# Nanobody mutations against a molybdate ABC transporter substrate-binding protein

The target is the molybdate ABC transporter substrate-binding protein from Actinomycetaceae.

Target sequence: MKKTAKIFATLAAASMMLAACSGSPAPADKEGAEPQTLTVFAAASLNKVFPQIAEEVFEPANEGVKVSFSFEGSSTLVDQLKNGAPADVFASADTRNMDKATDADLVEAPEPFALNTLTLIVPAGNPGGVTGLDDSLKSAKVIKCHAEVPCGNLTNKVLNEAGIELTPVSEEQKVTDVRGKIESGEGDAGFVYMTDAIAAGDKVEIIPIDVKGVNEYPIAVVKDSKSGKLARKFIEAVLSDEGQELLKQYGFARP

Starting nanobody, numbered sequentially along the chain: QVQLQESGGGLVQAGGSLRLSCAASGSMMHEEGLGWYRQAPGKQREFVAISIGERFLIAGSVKGRFTISRDNAKNTVYLQMNSLEPEDTAVYYCNVYSRHMVYWGQGTQVTVSA

In silico complex, binder last:
């Protein structure tokens, strides 16, 4: 551990237990020896690029700040926000889940920052014999995201347009869990984003699908954030030329 | 619209090399995924390689023998195939994975003789 995060030991941990007092605003300044933490709720598909943007773009420009990420399905993240989970930034893998946050007045005006495309992956060697959006899926162990999750909603649209009905053997709460089950060989085929296929590397193979599915990724400051200026600076890092170049390297496109 | 034209296929002896080219119309090279797939007689079409952004994936069966590259000035993607084996005999297709559409070429035949 380095660290450690340990960090806020001073008053530290005990004060955090007294943060059982809870809802106490952290001192607006300080500092203390402890780094300030910016909490980013981000769609699971961002779990490689966002830490790199934080490390290479945001944190060097914001001394004494560390970014803490929660990577989940966007539907899980927005439900957590509605239930009062403390976050400073929310990045969704579709507009539908960001709209839930906007409609609940939980975020400032969202900005689009990336596009991502649905694809079909299989374990290396294609042991299930999957050939595409066709009958080969009906006899395969197919894994997809739940319909509430951005990848699941997009998958259902693609399957409906292709006229394919299937019963998946598993539905996941985030796209990276679909990817992981295909990487391990637990499933025969999975619907993920192209960026997930790239992240999986030679553990998977891409099966071409003829029906195109694209999601737009919005990002926003959470209104209850105690660190709104830093939250905006993180979004600026994502939207910067440097942040966009990193997104492009992982297979995201500009909106 | 994007048009794709593959070339560079042909007959080659086992152990030899070929370079396939896929020329794309328009300015798509930086923002698009460009892939190579192949279909042997009586087999399903299978993944060979893809380049997206500055990243690439190569199928395990050809890793170390095949390399994908781009020439943005010519709007062309290449598949360099070394140490060819008879099992590499197939029609090779390129595709473009764009944010709007997936486009396919018509394919080029590669035949590797023993």
């Amino acid at each position: 551990m380095k660290k450690t995060a340990k960090i806020f030991a001073t008053l530290a941990a005990a004060s955090m237990m007294l943060a059982a007092c809870s809802g106490s605003p952290a001192p607006a300044d300080k500092e203390g020896a402890e780094p300030q933490t910016l909490t980013v709720f981000a769609a699971a598909s961002l779990n490689k690029v966002f830490p790199q943007i934080a490390e290479e773009v945001f944190e060097p420009a914001n001394e004494g700040v560390k970014v803490s990420f929660s990577f989940e399905g966007s539907s899980t993240l927005v439900d957590q926000l509605k239930n009062g989970a403390p976050a400073d930034v929310f990045a969704s893998a579709d507009t539908r889940n960001m709209d839930k946050a906007t409609d609940a007045d939980l975020v400032e005006a969202p900005e689009p920052f990336a596009l991502n495309t649905l694809t079909l992956i299989v374990p290396a060697g294609n042991p299930g014999g999957v050939t595409g959006l066709d009958d080969s899926l009906k006899s395969a162990k197919v894994i997809k995201c739940h319909a509430e999750v951005p990848c699941g909603n997009l998958t259902n649209k693609v399957l409906n347009e292709a006229g394919i009905e299937l019963t998946p053997v598993s539905e996941e709460q985030k796209v990276t869990d679909v990817r992981g089950k295909i990487e391990s060989g637990e499933g025969d085929a999975g619907f993920v984003y192209m960026t997930d296929a790239i992240a999986a590397g030679d553990k998977v193979e891409i099966i071409p699908i003829d029906v195109k599915g694209v999601n737009e990724y919005p990002i926003a400051v959470v209104k209850d954030s105690k660190s709104g200026k830093l939250a905006r600076k993180f979004i600026e890092a994502v939207l910067s030329d440097e942040g966009q170049e990193l997104l492009k390297q992982y297979g995201f496109a500009r909106p | 619209q994007v048009q794709l034209q593959e070339s560079g296929g042909g007959l080659v002896q086992a152990g030899g090399s070929l370079r396939l080219s896929c020329a794309a119309s328009g300015s798509m090279m930086h923002e698009e995924g460009l892939g190579w797939y192949r279909q042997a007689p009586g087999k399903q079409r299978e993944f060979v390689a893809i380049s997206i952004g500055e990243r690439f994936l190569i199928a395990g069966s050809v890793k170390g023998r095949f390399t994908i590259s781009r020439d943005n000035a010519k709007n062309t993607v290449y598949l360099q195939m070394n140490s060819l084996e008879p099992e590499d005999t197939a029609v090779y297709y390129c595709n473009v994975y764009s944010r709007h559409m997936v486009y396919w070429g018509q394919g080029t035949q590669v035949t590797v003789s023993a």

All structures and outcomes here are computed predictions, and none is confirmed by experiment.

## CDR1 and CDR2 near target I198

Design 1. Is the binder with L57→A and I58→M predicted to improve on the running best, here the starting nanobody?

Result: No, it is a large step backward. In CDR2, L57 rests against target I198 and G201, while I58 only grazes target D202. The mutant has no reliable modelled placement. Shortening residue 57 may remove useful contact, but either mutation could be responsible.

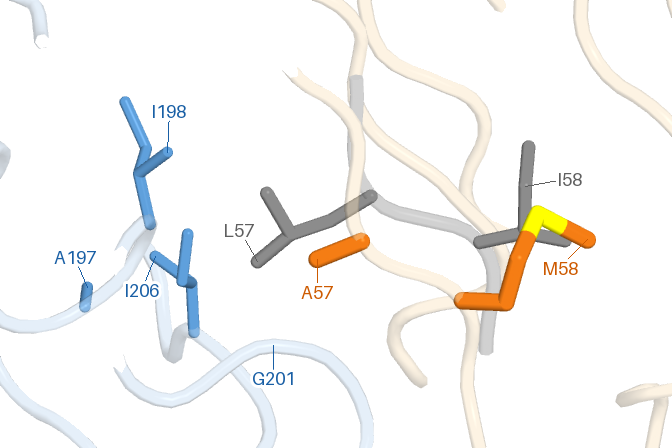
L57→A and I58→M near target A197, I198, G201 and I206, with old side chains gray, new ones orange and target residues blue. These views use one predicted model apiece and draw its polar contacts as dashes; the text goes by what most predictions agree on, which may be fewer bonds.

Design 2. Is G33→F, in CDR1, expected to strengthen binding?

Result: Yes, and it is carried forward. Glycine makes no steady contact, whereas phenylalanine reaches target T117, M194 and G251. The ring probably fills an empty, largely nonpolar space. Binder Y97 also gains a hydrogen bond to the target I209 backbone, while binder E54 and R99 lose some packing.

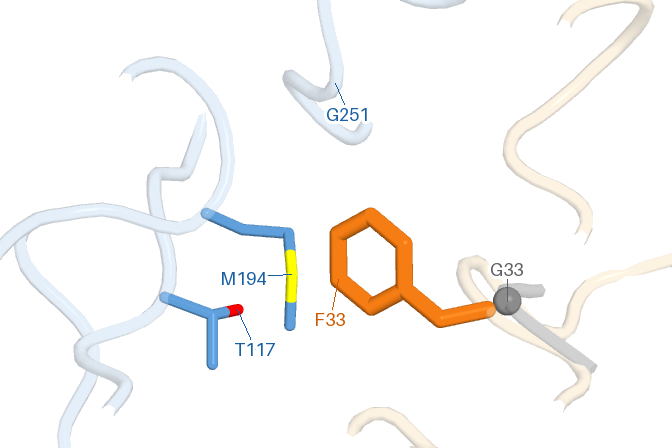
G33→F with target T117, M194 and G251.

Design 3. If I50→Y and I52→R went into CDR2, would the modelled complex be more or less stable?

Result: Much less stable. Binder I50 lies against target I206 and binder I52 against target I198, both hydrophobic pairings. With the mutations, no dependable pose emerges. Crowding at 50 or a partly buried charge at 52 could explain this.

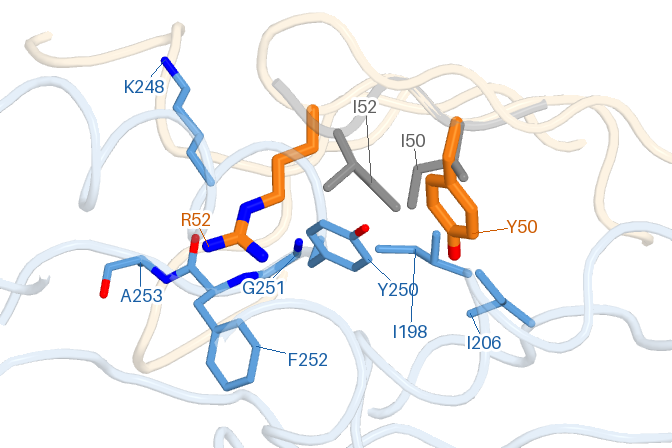
I50→Y and I52→R laid onto the earlier pose, with target I198, I206, K248 and Y250 to A253.

Design 4. Can you say whether I52→Y raises predicted binding?

Result: It does, and it joins F33 in the running best. Tyrosine keeps the contact with target I198 and extends to Q249, so a broad, uncharged ring seems to suit this helical surface. Binder R55 gains a hydrogen bond to target Q249, and binder R99 regains target L115.

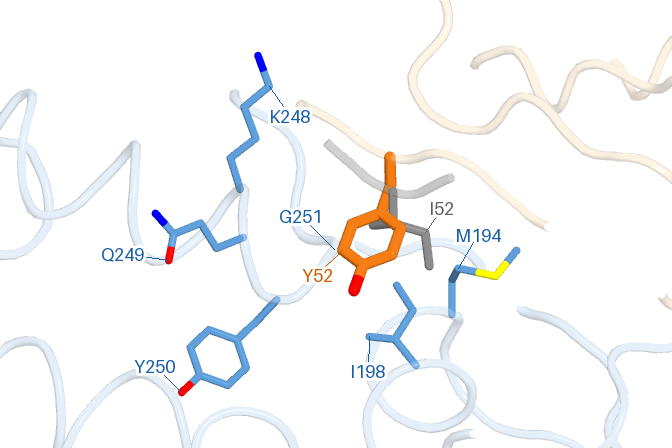
I52→Y with target M194, I198 and K248 to G251.

## CDR3 along target P208 to V214

Design 5. Is the variant with R99→E and V102→P predicted to improve on the running best?

Result: Yes, a large improvement, and both mutations stay. R99 contacts target L115 and hydrogen-bonds to the R254 backbone, while E99 merely brushes target K212. V102 skims target I209 and D210, whereas P102 sits against P208, I209 and D210.

Binder H100 now meets target L115 and V214 and hydrogen-bonds to T117, although binder Y97 and S98 lose contacts. Proline may steady a better-fitting loop, and glutamate may suit the nearby lysine, but neither can be credited alone.

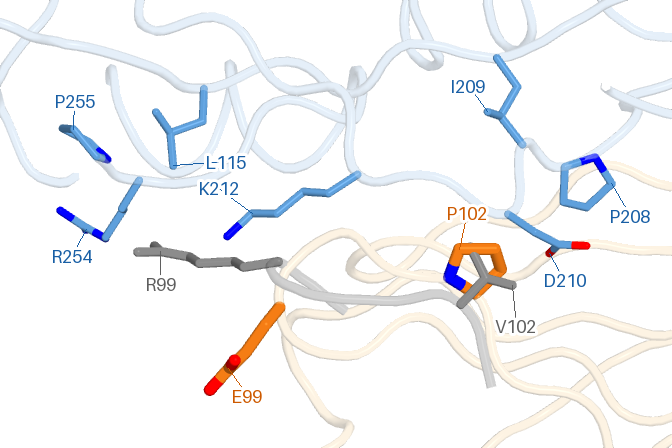
R99→E and V102→P with target L115, P208, I209, D210, K212 and R254.

Design 6. Is E99→P expected to strengthen binding?

Result: No, it is predicted to weaken it greatly. Unlike the lightly engaged glutamate, proline contacts target L115, V214 and A253 and makes a backbone hydrogen bond to K212. However, the binder shifts, and its framework residues Y37 and Q44 lose hydrogen bonds to the backbone of target I206 and G129. A rigid residue here may buy local contact at the expense of overall fit.

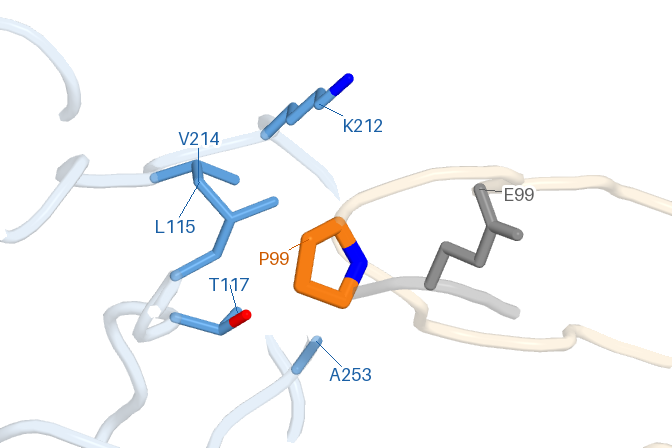
E99→P, with the old binder laid onto the new pose, near target L115, T117, K212, V214 and A253.

## CDR1 and CDR3 around target M194

Design 7. With H30→V and F33→S in CDR1, would the modelled complex be more or less stable?

Result: Much less stable. Position 30 makes no steady contact either way. F33 by now covers target M194, I198 and G251, and serine holds none of them, though binder Y52 picks up M194 and G251. Losing the ring is the likelier cause, but H30→V is not tested separately.

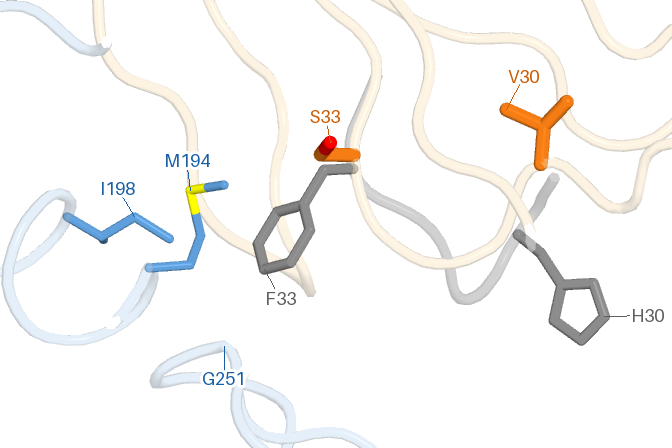
H30→V and F33→S, with target M194, I198 and G251.

Design 8. Can you say whether Y97→I with E99→P raises predicted binding?

Result: It doesn't; it lowers it sharply. In CDR3, Y97 lightly touches target T117, T119, M194, P208 and I209, while isoleucine settles on M194 alone. P99 again reaches target L115, V214 and A253, but binder H100 loses L115 and binder Q44 loses its hydrogen bond to target G129. Proline is already costly alone, so it plausibly contributes here.

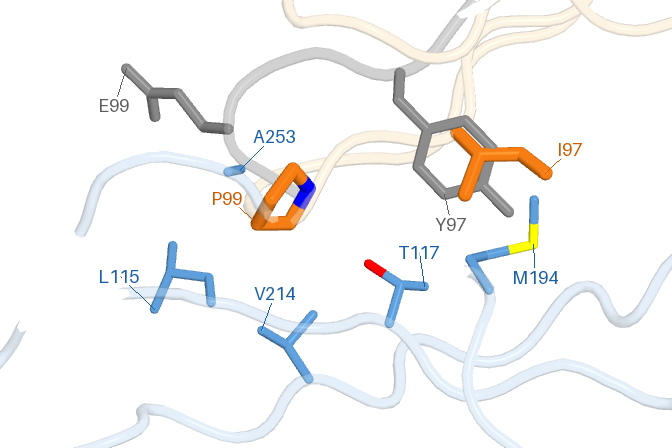
Y97→I and E99→P, with the old binder laid onto the new pose, near target L115, T117, M194, V214 and A253.

Design 9. Is Y97→I alone predicted to improve on the running best?

Result: No, it is a step backward, though smaller than with proline added. Isoleucine again trades tyrosine's scattered light contacts for packing against target M194. The ring's wider reach may matter more than one closer contact.

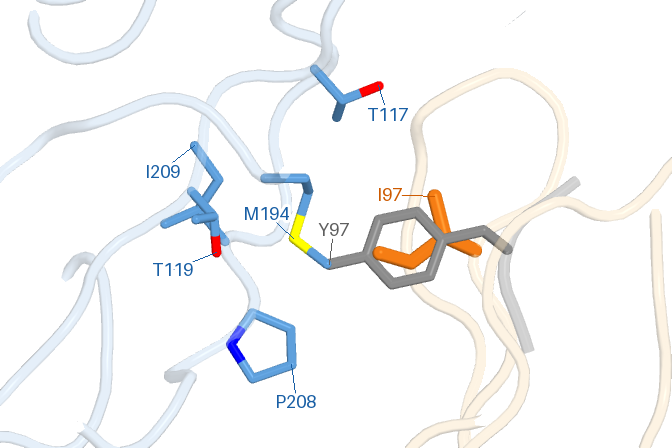
Y97→I with target T117, T119, M194, P208 and I209.

Design 10. Is F33→W expected to strengthen binding?

Result: No, the prediction is much weaker binding. Tryptophan meets target M194, I198 and G251 just as phenylalanine does, and binder Y97 even gains packing on target T117 and M194. The contacts do not explain the loss, though the larger ring may fit less comfortably.

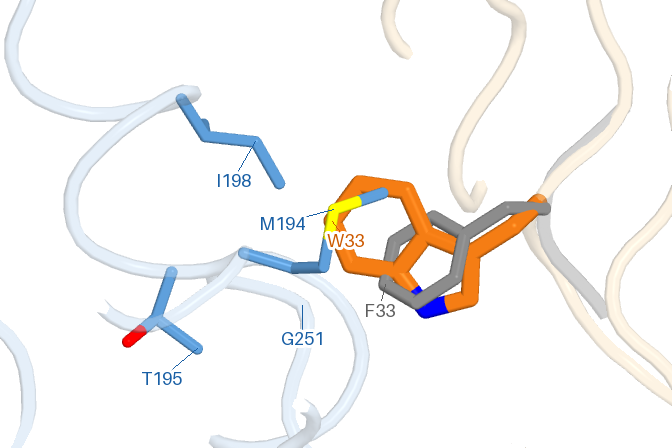
F33→W with target M194, T195, I198 and G251.

## CDR2 and its neighbors along target M194 to V204

Design 11. If R55→Y and L57→N went into CDR2, would the modelled complex be more or less stable?

Result: More stable, and this becomes the running best. R55 contacts and hydrogen-bonds to target Q249, whereas Y55 lies on I198. L57 touches target G201, whereas N57 meets D202 and hydrogen-bonds to the V204 backbone. Binder Y52 adds a hydrogen bond to the target K248 backbone, while binder F33, Q44 and F47 each lose a contact. A ring on the hydrophobic helix and an amide by the polar loop seem well matched, though their shares are unknown.

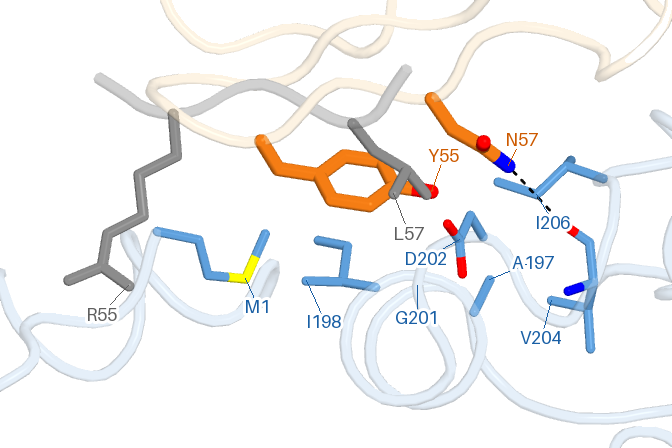
R55→Y and L57→N with target A197, I198, G201, D202, V204 and I206.

Design 12. Can you say whether N57→G raises predicted binding?

Result: It doesn't; it lowers it greatly. Glycine gives up both target D202 and the hydrogen bond to V204, and new contacts from binder Y97 and P102 do not compensate. The asparagine side chain probably anchors this edge, and glycine may also loosen the binder's backbone.

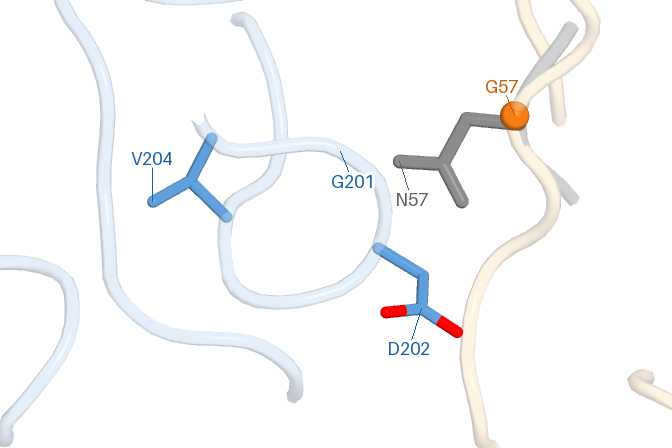
N57→G with target G201, D202 and V204.

Design 13. Is the Y55→L variant predicted to improve on the running best?

Result: No, it is a step backward. Tyrosine rests on target I198, but leucine only brushes I198 and Q249. Hydrophobicity alone seems insufficient without the ring's reach and flat face.

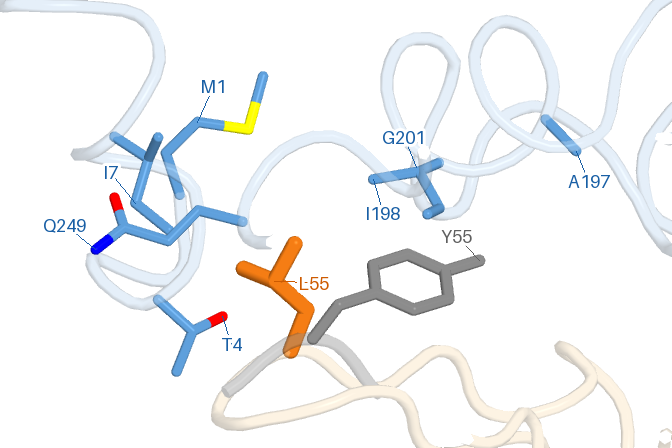
Y55→L with target A197, I198, G201 and Q249.

Design 14. Are F33→M and Y97→A together expected to strengthen binding?

Result: No, they are predicted to weaken it greatly. Both binder rings contact target M194, and F33 also contacts I198. Without them, the binder cannot be placed with confidence. Uncovering this hydrophobic patch is a plausible cause, but the two effects cannot be separated.

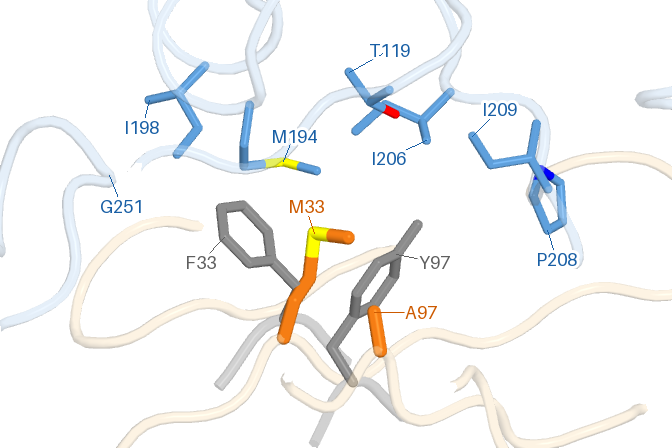
F33→M and Y97→A with target T119, M194, I198, I206, P208 and G251.

Design 15. With F33→W and Y55→R in the binder, would the modelled complex be more or less stable?

Result: Less stable. W33 keeps target M194 and I198 and adds I206. R55 keeps target I198 and adds a hydrogen bond to the Q249 backbone. Binder E32 forms a salt bridge with target K248 as binder E31 loses its packing there, and binder W104 loses its hydrogen bond to target D210. These exchanges give no clear explanation, though tryptophan also fares poorly in design 10.

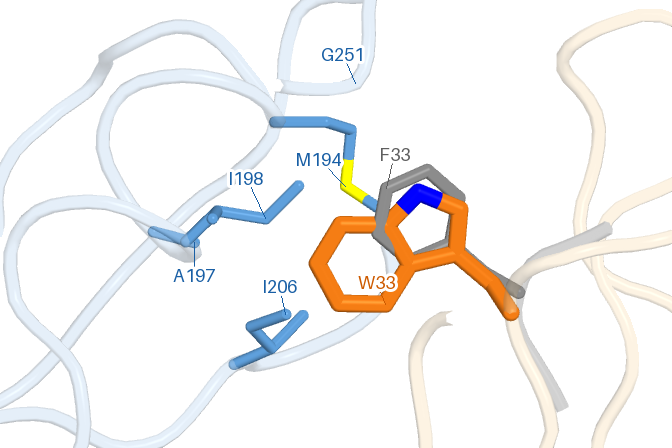
F33→W with target M194, A197, I198, I206 and G251.

Design 16. Can you say whether F33→Y with Y55→K raises predicted binding?

Result: It doesn't; it lowers it. Y33 keeps target M194 and I198 and adds a hydrogen bond to the G251 backbone. K55, however, only skims target I198, Q249 and Y250. Binder N57 loses target D202 and V204, and binder W104 loses its hydrogen bond to target D210. These losses may outweigh the new bond, but neither mutation is isolated.

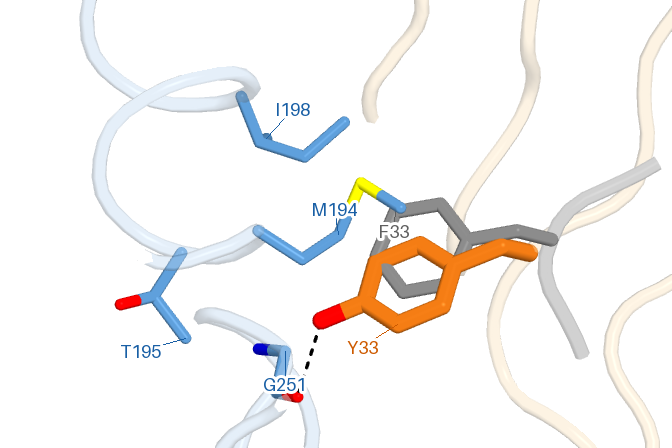
F33→Y with target M194, T195, I198 and G251.

## The whole interface

The overall best is design 11, carrying G33→F, I52→Y, R55→Y, L57→N, R99→E and V102→P. It has a confidently modelled interface and is predicted to bind far better than the start.

Final sequence: QVQLQESGGGLVQAGGSLRLSCAASGSMMHEEFLGWYRQAPGKQREFVAISYGEYFNIAGSVKGRFTISRDNAKNTVYLQMNSLEPEDTAVYYCNVYSEHMPYWGQGTQVTVSA

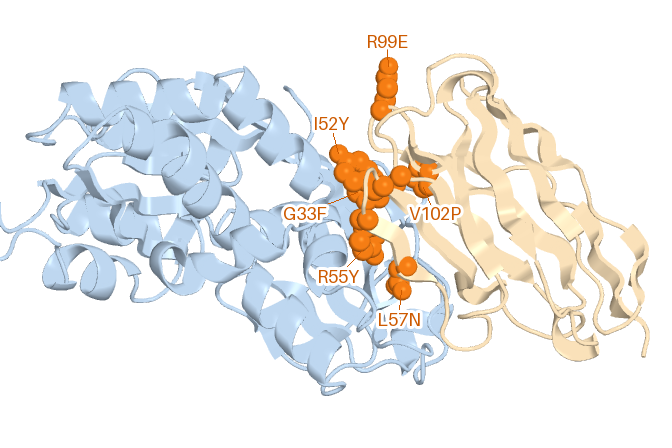
The final complex, with the target pale blue, the binder pale orange and side chains that differ from the start as orange spheres.

The predictions favor aromatic cover of target M194 and I198 by binder F33, Y52, Y55 and Y97, with phenylalanine the preferred ring at 33. Beside this patch, they favor a polar side chain at binder 57, where asparagine reaches the target V204 backbone. In CDR3 they favor E99 with P102, a pairing that places proline against target P208 and I209 and binder H100 against target L115, T117 and V214.

Unchanged binder residues complete the modelled interface: I50 meets target I206, Y37 and W104 meet target P208, and E31 and K63 form salt bridges with target K248 and D202, respectively.

Single mutations argue against tryptophan at binder 33, leucine at 55, glycine at 57, isoleucine at 97 and proline at 99. Paired mutations add less certain warnings against nonaromatic residues at 33, positive charges at 52 or 55, and more bulk at 50. Overall, the predictions favor side chains that fill open space while preserving the binder's pose and its hydrogen bonds to the target backbone.